# Substitutions in a minibinder against a peptidase C39-like protein

The starting design was a helical minibinder of 71 residues, modelled with its first two helices against a peptidase C39-like domain-containing protein from Burkholderiaceae.

Target sequence: MLIRKFHPALRLGQQPVVSTTGNPLFSRQGHWDGGSTLHCVAMALALLGKLTDPVYLPYHGCGPEQNFWDDAWPHYLNGMTLPELASFIAELNLGVRPSTCTASGQDLLRFVQRELDAGWPVIIGWQQRHLVKWRAALVVGIEGRQSSRVFDTQALLLIDPAGNEPGLAGFNARLARHNDTQFRYQSPSTSRGVKLLCGVSIRNVVSANVDA

Starting sequence: DQLMLQLVRLKKVAKYHVRALKNTSDKKVRRKHRKNLRELRKALKELEKDAGPEHLQVIKEIREVLAEGDN

Binder helix 1 lay across target Arg28, Trp32 and a helical patch formed by Trp73, Pro74, Tyr76 and Leu77. Helix 2 shared Trp32 and Leu77 and reached Asn78. All structures and effects came from computation, and none was measured experimentally.

Each candidate was made from, and compared with, the best design so far, termed the incumbent. Throughout, substituted residues belong to the binder and their contact partners to the target.

## Q6R + R9L + L10V

Binder Gln6 and Leu10 rested on target Trp32, while Arg9 hydrogen-bonded to the Arg28 backbone and touched Trp73 and Tyr76. The predicted effect of replacing them was strongly negative. No reliable pose emerged, so the loss of Arg9's hydrogen bond, which a leucine side chain cannot make, was only a possible cause.

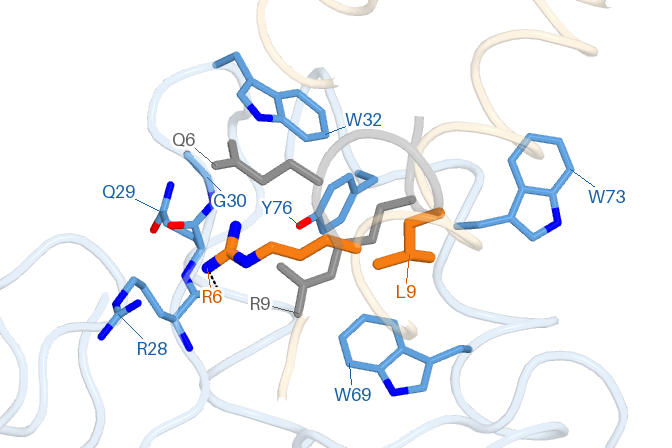
R9L and Q6R near target Arg28, Trp32 and Trp73, with old side chains gray, new ones orange and target residues blue. Throughout, dashed lines are the polar contacts of just the one model drawn; some don't hold up in repeat predictions, and the text doesn't count them.

## Q2E + L10V + R19K + N36E

Gln2 grazed Arg28, Leu10 touched Trp32, Arg19 had no lasting partner, and Asn36 hydrogen-bonded to Asn78. A large positive predicted effect made this candidate the incumbent. In a shifted pose, Glu2 lay against Arg28, Val10 kept Trp32, Glu36 added Leu77, and binder Gln6 now hydrogen-bonded to Trp32. Charge complementarity and a smaller residue beside Trp32 may both have helped, though neither was isolated.

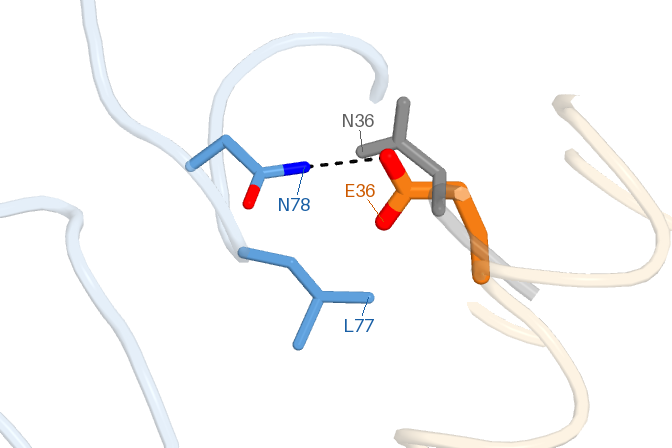
N36E beside target Leu77 and Asn78.

## R9W + K12R + Y16F + A20I

In the new pose, Arg9 hydrogen-bonded to the Arg28 and Val55 backbones, Lys12 to Gln66 and the Pro58 backbone, and Tyr16 to Gln66 and Asp70. Ala20 brushed Trp73. The predicted effect was strongly negative, and the binder could not be placed reliably. Removing the arginine and the tyrosine hydroxyl plausibly broke this polar network.

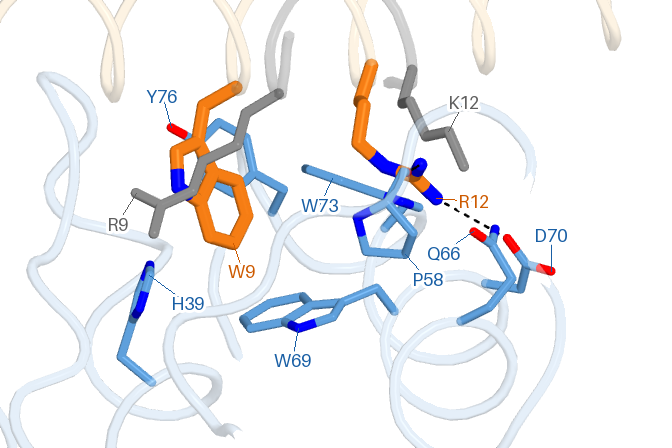
R9W and K12R near target Pro58, Gln66 and Trp69.

## Y16L + A20Q + A43L

Besides its hydrogen bonds, Tyr16 contacted Trp69 and Trp73; Ala20 skirted Trp73, and Ala43 met Trp32. These substitutions had a large negative predicted effect. Leu16 and Gln20 touched Trp73 and Leu43 kept Trp32, which apparently did not offset hydrogen bonds lost at binder positions 6, 9 and 16.

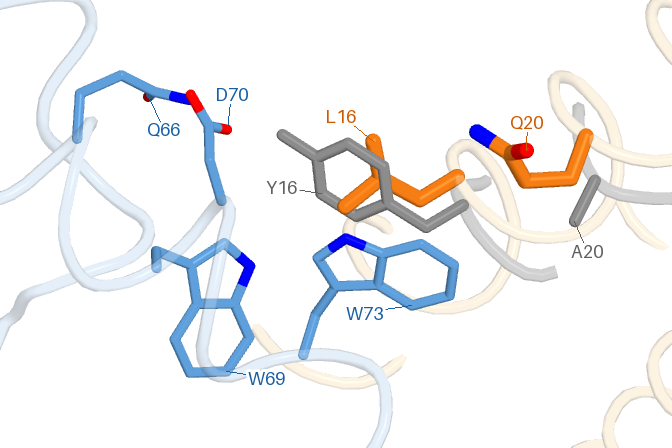
Y16L and A20Q near target Gln66, Asp70 and Trp73.

## K12M + E36N + E39R

Lys12 engaged Pro58, Gln66 and Trp69, Glu36 engaged Leu77 and Asn78, and Glu39 scarcely reached Leu77. The predicted effect was positive, and all three substitutions were carried forward. Met12 settled on Trp73, Asn36 kept Leu77, and Arg39 lay against Leu77, hydrogen-bonding to its backbone and to Asn78. Nonpolar cover for the tryptophan and a long hydrogen-bond donor could each have contributed.

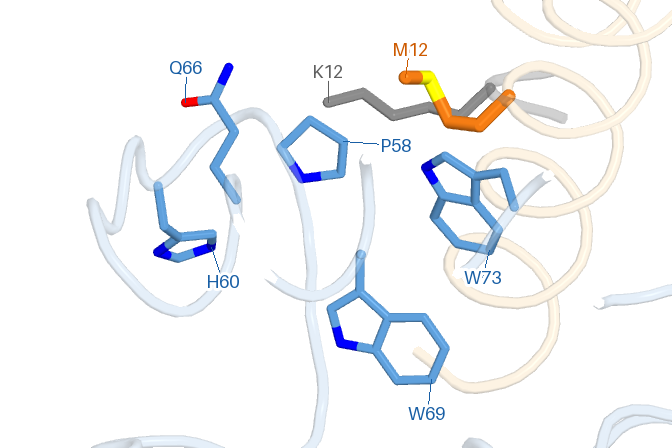
K12M near target Pro58, Trp69 and Trp73.

## Q6W + V10Y + Y16F + R39M

Gln6 and Val10 held Trp32, Tyr16 now rested on Pro74, and Arg39 bridged Leu77 and Asn78. Here the predicted effect was large and negative. Trp6 moved to Gly30 and His31, Tyr10 made only glancing contacts, Phe16 kept Pro74, and Met39 kept Leu77 without hydrogen bonds. Crowding near Trp32 probably compounded the polar losses.

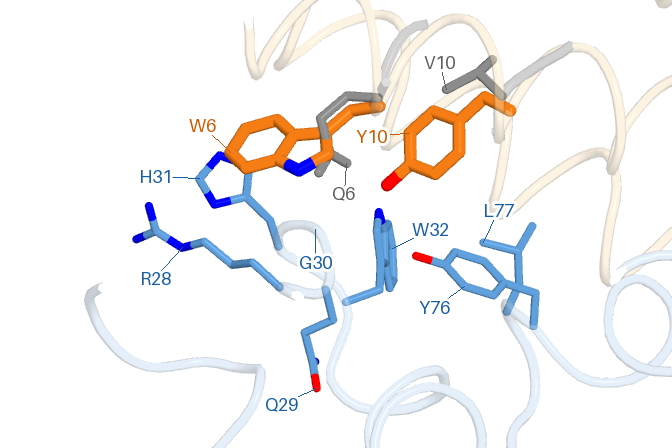
Q6W and V10Y near target Gly30, His31 and Trp32.

## E2R + V10T + N36L

Glu2 formed a salt bridge with Arg28, Val10 touched Trp32, and Asn36 touched Leu77. The predicted effect proved strongly negative. Although Leu36 met Leu77 and Asn78, Arg2 brought a like charge near Arg28 and the more polar Thr10 lost Trp32, both likely penalties.

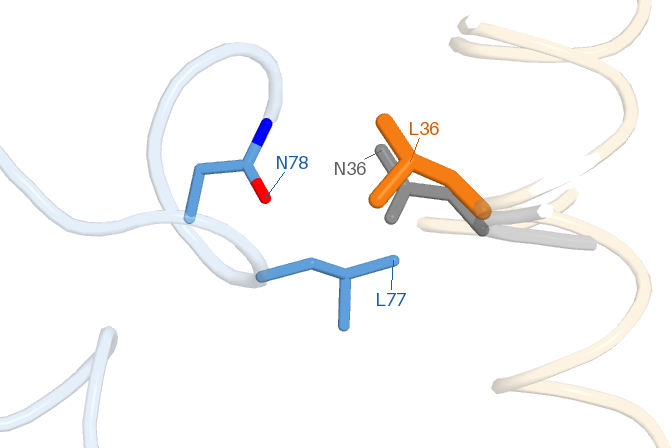
N36L beside target Leu77 and Asn78.

## E2Q + Y16W + N36D

Glu2 paired with Arg28, Tyr16 with Pro74 and Asn36 with Leu77. The predicted effect was about neutral, and the incumbent stayed. Each replacement kept its partner, and a new hydrogen bond from Asp36 to Asn78 may have balanced the lost salt bridge.

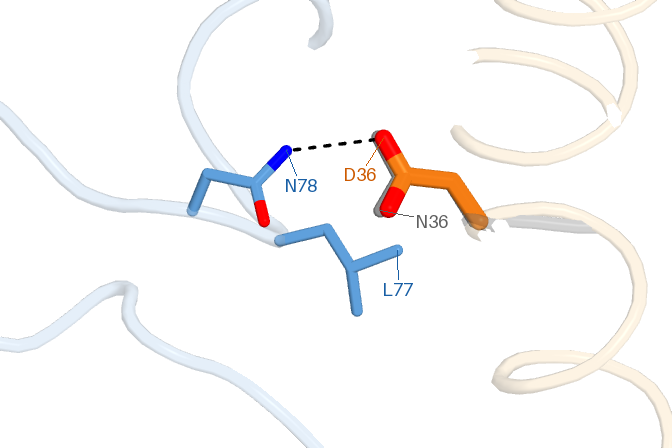
N36D beside target Leu77 and Asn78.

## L5I + Q6E + V10L + Q57K

Leu5 covered Val55 and Leu57, Gln6 and Val10 held Trp32, and binder Gln57, in helix 3, had no stable partner. Changing them had a negative predicted effect. Ile5 kept only Leu57, Glu6 hydrogen-bonded to the His31 and Trp32 backbones, Leu10 merely grazed Tyr76, and Lys57 remained free. Rearranged packing around Trp32 may have been responsible.

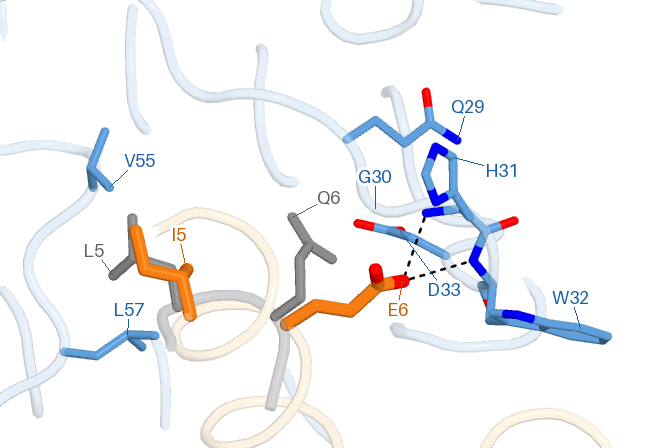
Q6E and L5I near target His31, Trp32, Val55 and Leu57.

## D1S + L5I + Q6D

Asp1 made no lasting contact, Leu5 spanned Val55 and Leu57, and Gln6 hydrogen-bonded to Trp32. With an essentially neutral predicted effect, the candidate was not adopted. Ser1 stayed free and Ile5 lost Val55, while Asp6 kept the hydrogen bond and added a salt bridge to Arg28, perhaps in compensation.

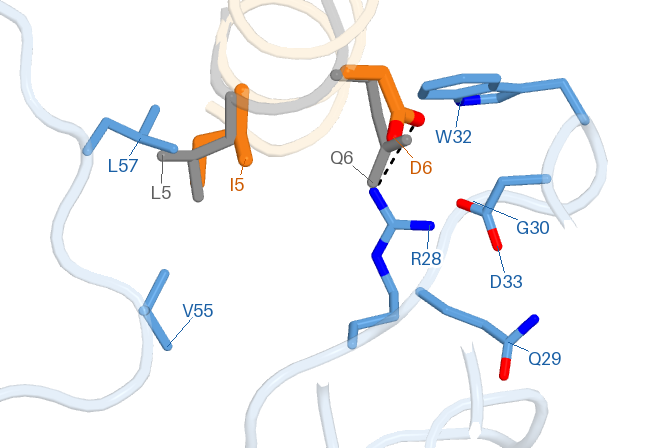
Q6D and L5I near target Arg28, Trp32 and Leu57.

## R9V + V10M + V13H + A43W

Arg9, Val10 and Ala43 surrounded Trp32, and Val13 sat among Trp73, Tyr76 and Leu77. A strongly negative predicted effect followed. Without a dependable pose the cause remained uncertain, although three larger residues may have overfilled the interface as Arg9 was lost.

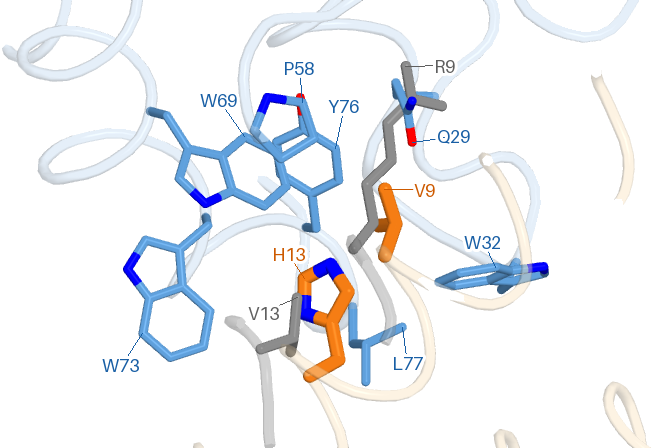
R9V and V13H near target Trp32, Trp73 and Leu77.

## Q6G + R9V + L40M + L47F

Gln6 and Arg9 hydrogen-bonded to Trp32 and Arg28 respectively, Leu40 spanned Trp32 and Leu77, and Leu47 brushed Trp32. The predicted effect was negative by a wide margin. Val9, Met40 and Phe47 all contacted Trp32, which Gly6 hardly reached. Nonpolar contact seemingly could not replace the two hydrogen bonds, and glycine may also have loosened the helix.

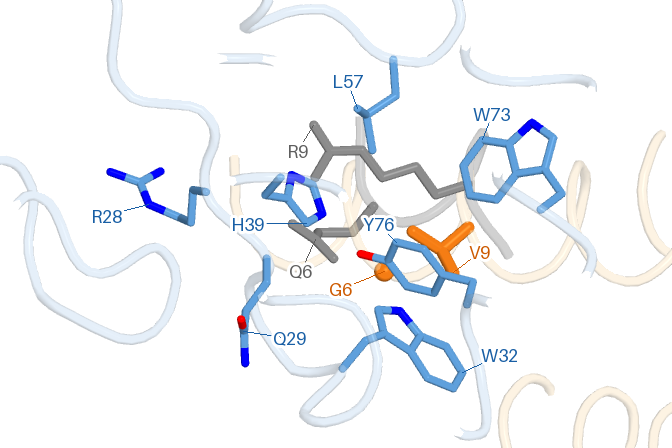
R9V and Q6G near target Arg28, Trp32 and Tyr76.

## L5V + M12R + L47Y

Leu5 lay on Val55 and Leu57, Met12 on Trp73, and Leu47 at the fringe of Trp32. This combination gave a negative predicted effect. Arg12 kept Trp73 and Tyr47 hydrogen-bonded to Trp32, but Val5 lost Val55 and binder Arg9 left Trp32, suggesting poorer packing along helix 1.

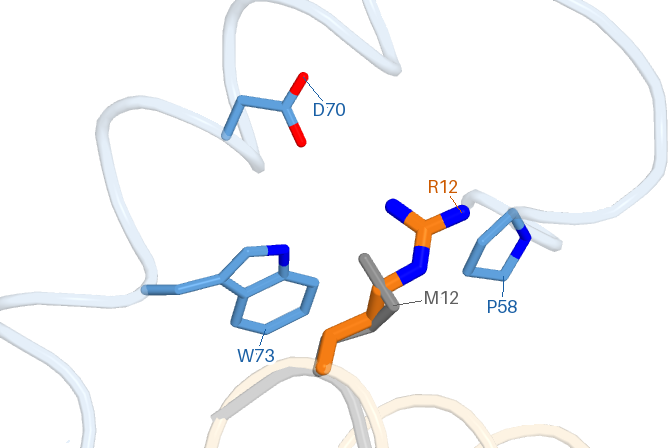
M12R near target Pro58, Asp70 and Trp73.

## E2Q + Q6D + V10M + N36E

Glu2 paired with Arg28, Gln6 and Val10 with Trp32, and Asn36 with Leu77. The predicted effect was negative, although all these partners were retained and Glu36 hydrogen-bonded to Asn78. Apart from the lost salt bridge, the contacts explained little. Met10 was a suspect, since the other new residues had appeared in neutral or positive candidates.

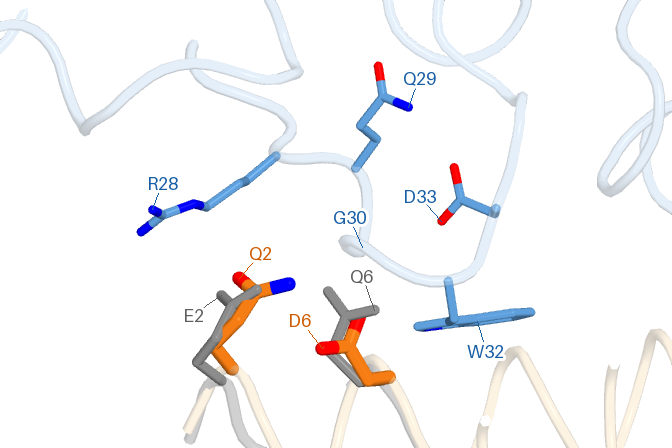
Q6D and E2Q near target Arg28 and Trp32.

## Q6F + Y16M + A43D

Gln6 hydrogen-bonded to Trp32, Ala43 sat against it, and Tyr16 touched Pro74. Their replacement had a strongly negative predicted effect. Phe6 left Trp32 for Gly30, Met16 met Trp73 and Pro74, and Asp43 hydrogen-bonded to Trp32. That bond probably repaid neither the loss at position 6 nor the cost of partly burying a charge.

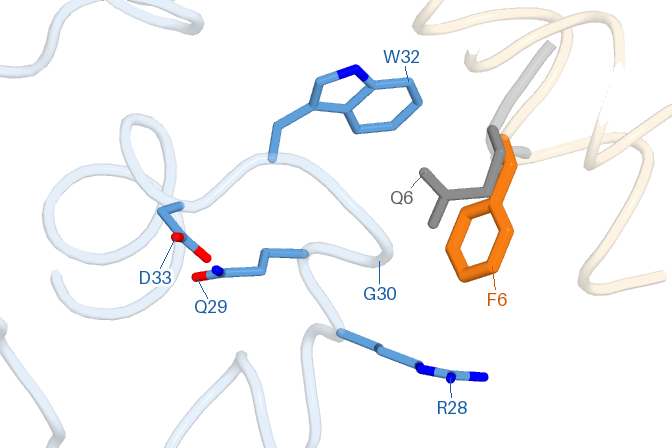
Q6F near target Gly30 and Trp32.

## E2L + Y16E + R39L + L47F

Glu2 paired with Arg28, Tyr16 touched Pro74, Arg39 held Leu77 and Asn78, and Leu47 skimmed Trp32. Overall, the predicted effect was negative. Leu2 touched Arg28 and Phe47 touched Trp32, but Leu39 hardly reached Leu77, and Glu16, though hydrogen-bonded to Trp69, approached Asp70. Lost polar contacts and repulsion between the acids were likely costs.

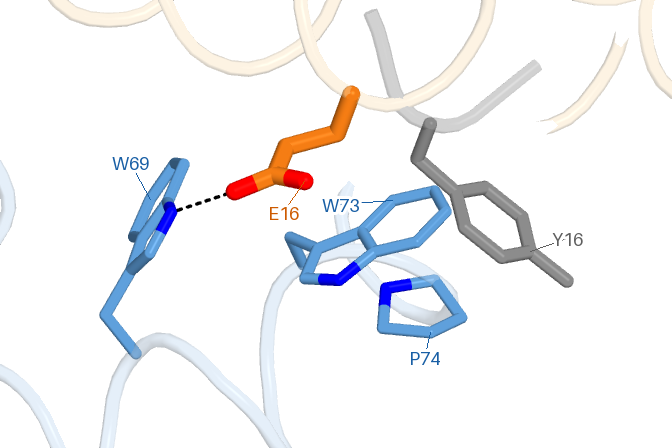
Y16E near target Trp69, Trp73 and Pro74.

## E2F + V13G + A43Y + L47E

Glu2 engaged Arg28, Val13 nestled among Trp73, Tyr76 and Leu77, and Ala43 and, faintly, Leu47 touched Trp32. The candidate showed a large negative predicted effect. Phe2 kept Arg28 without the salt bridge, and Tyr43 and Glu47 met Trp32, but Gly13 only grazed Trp73, probably leaving the hydrophobic patch unfilled.

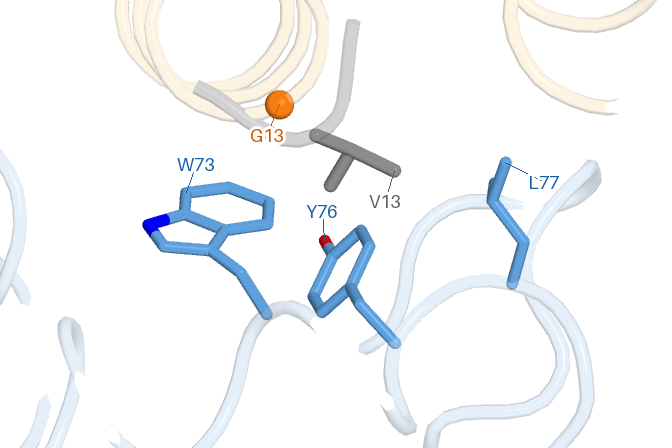
V13G near target Trp73, Tyr76 and Leu77.

## E2D + L5F + L40Y + E46T

Glu2 met Arg28, Leu5 met Val55 and Leu57, and Leu40 met Trp32 and Leu77, while Glu46 lacked a regular partner. The predicted effect was strongly negative. No trustworthy pose was obtained, so crowding by the two aromatic rings remained a conjecture.

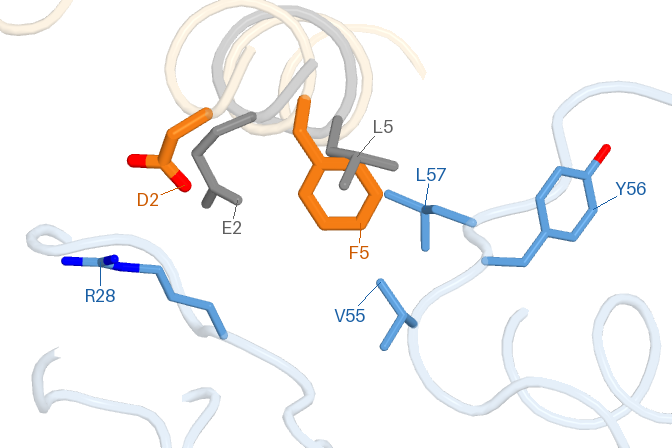
L5F and E2D near target Arg28, Val55 and Leu57.

## The final design: Q2E + L10V + K12M + R19K + E39R

The best design overall was the K12M + E36N + E39R candidate, in which position 36 had returned to asparagine. Relative to the start, its predicted effect was large and positive, and its interface was modelled with confidence.

Final sequence: DELMLQLVRVKMVAKYHVKALKNTSDKKVRRKHRKNLRRLRKALKELEKDAGPEHLQVIKEIREVLAEGDN

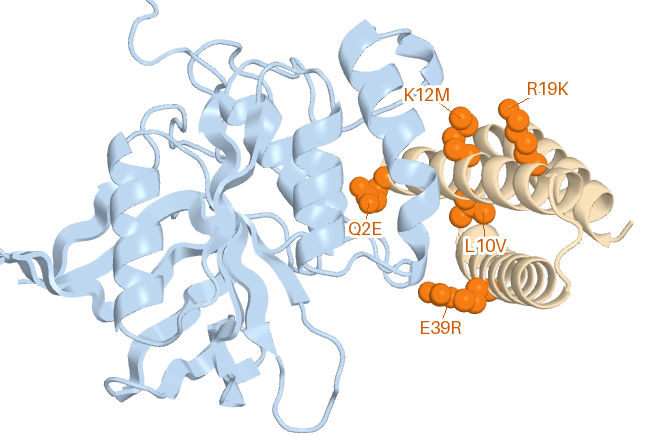
The final complex, with the target pale blue, the binder pale orange and side chains that differ from the start as orange spheres.

Because substitutions always came in groups, the preferences at single positions were inferred. On binder helix 1, the predictions favored glutamate at 2 near target Arg28, glutamine or aspartate at 6 to hydrogen-bond with Trp32, and arginine at 9 to reach the Arg28 backbone. They also favored moderately sized nonpolar residues: Leu5 and Val8 against target Leu57, Val10 against Trp32, and Met12 and Val13 against Trp73, with an aromatic residue at 16 over Pro74. On helix 2, they favored Arg39 for target Leu77 and Asn78, a polar residue at 36, and Leu40 and a small Ala43 beside Trp32.

The predictions disfavored candidates that replaced binder Arg9 or Val13, crowded target Trp32 with bulky side chains, or placed like charges beside target Arg28 or Asp70.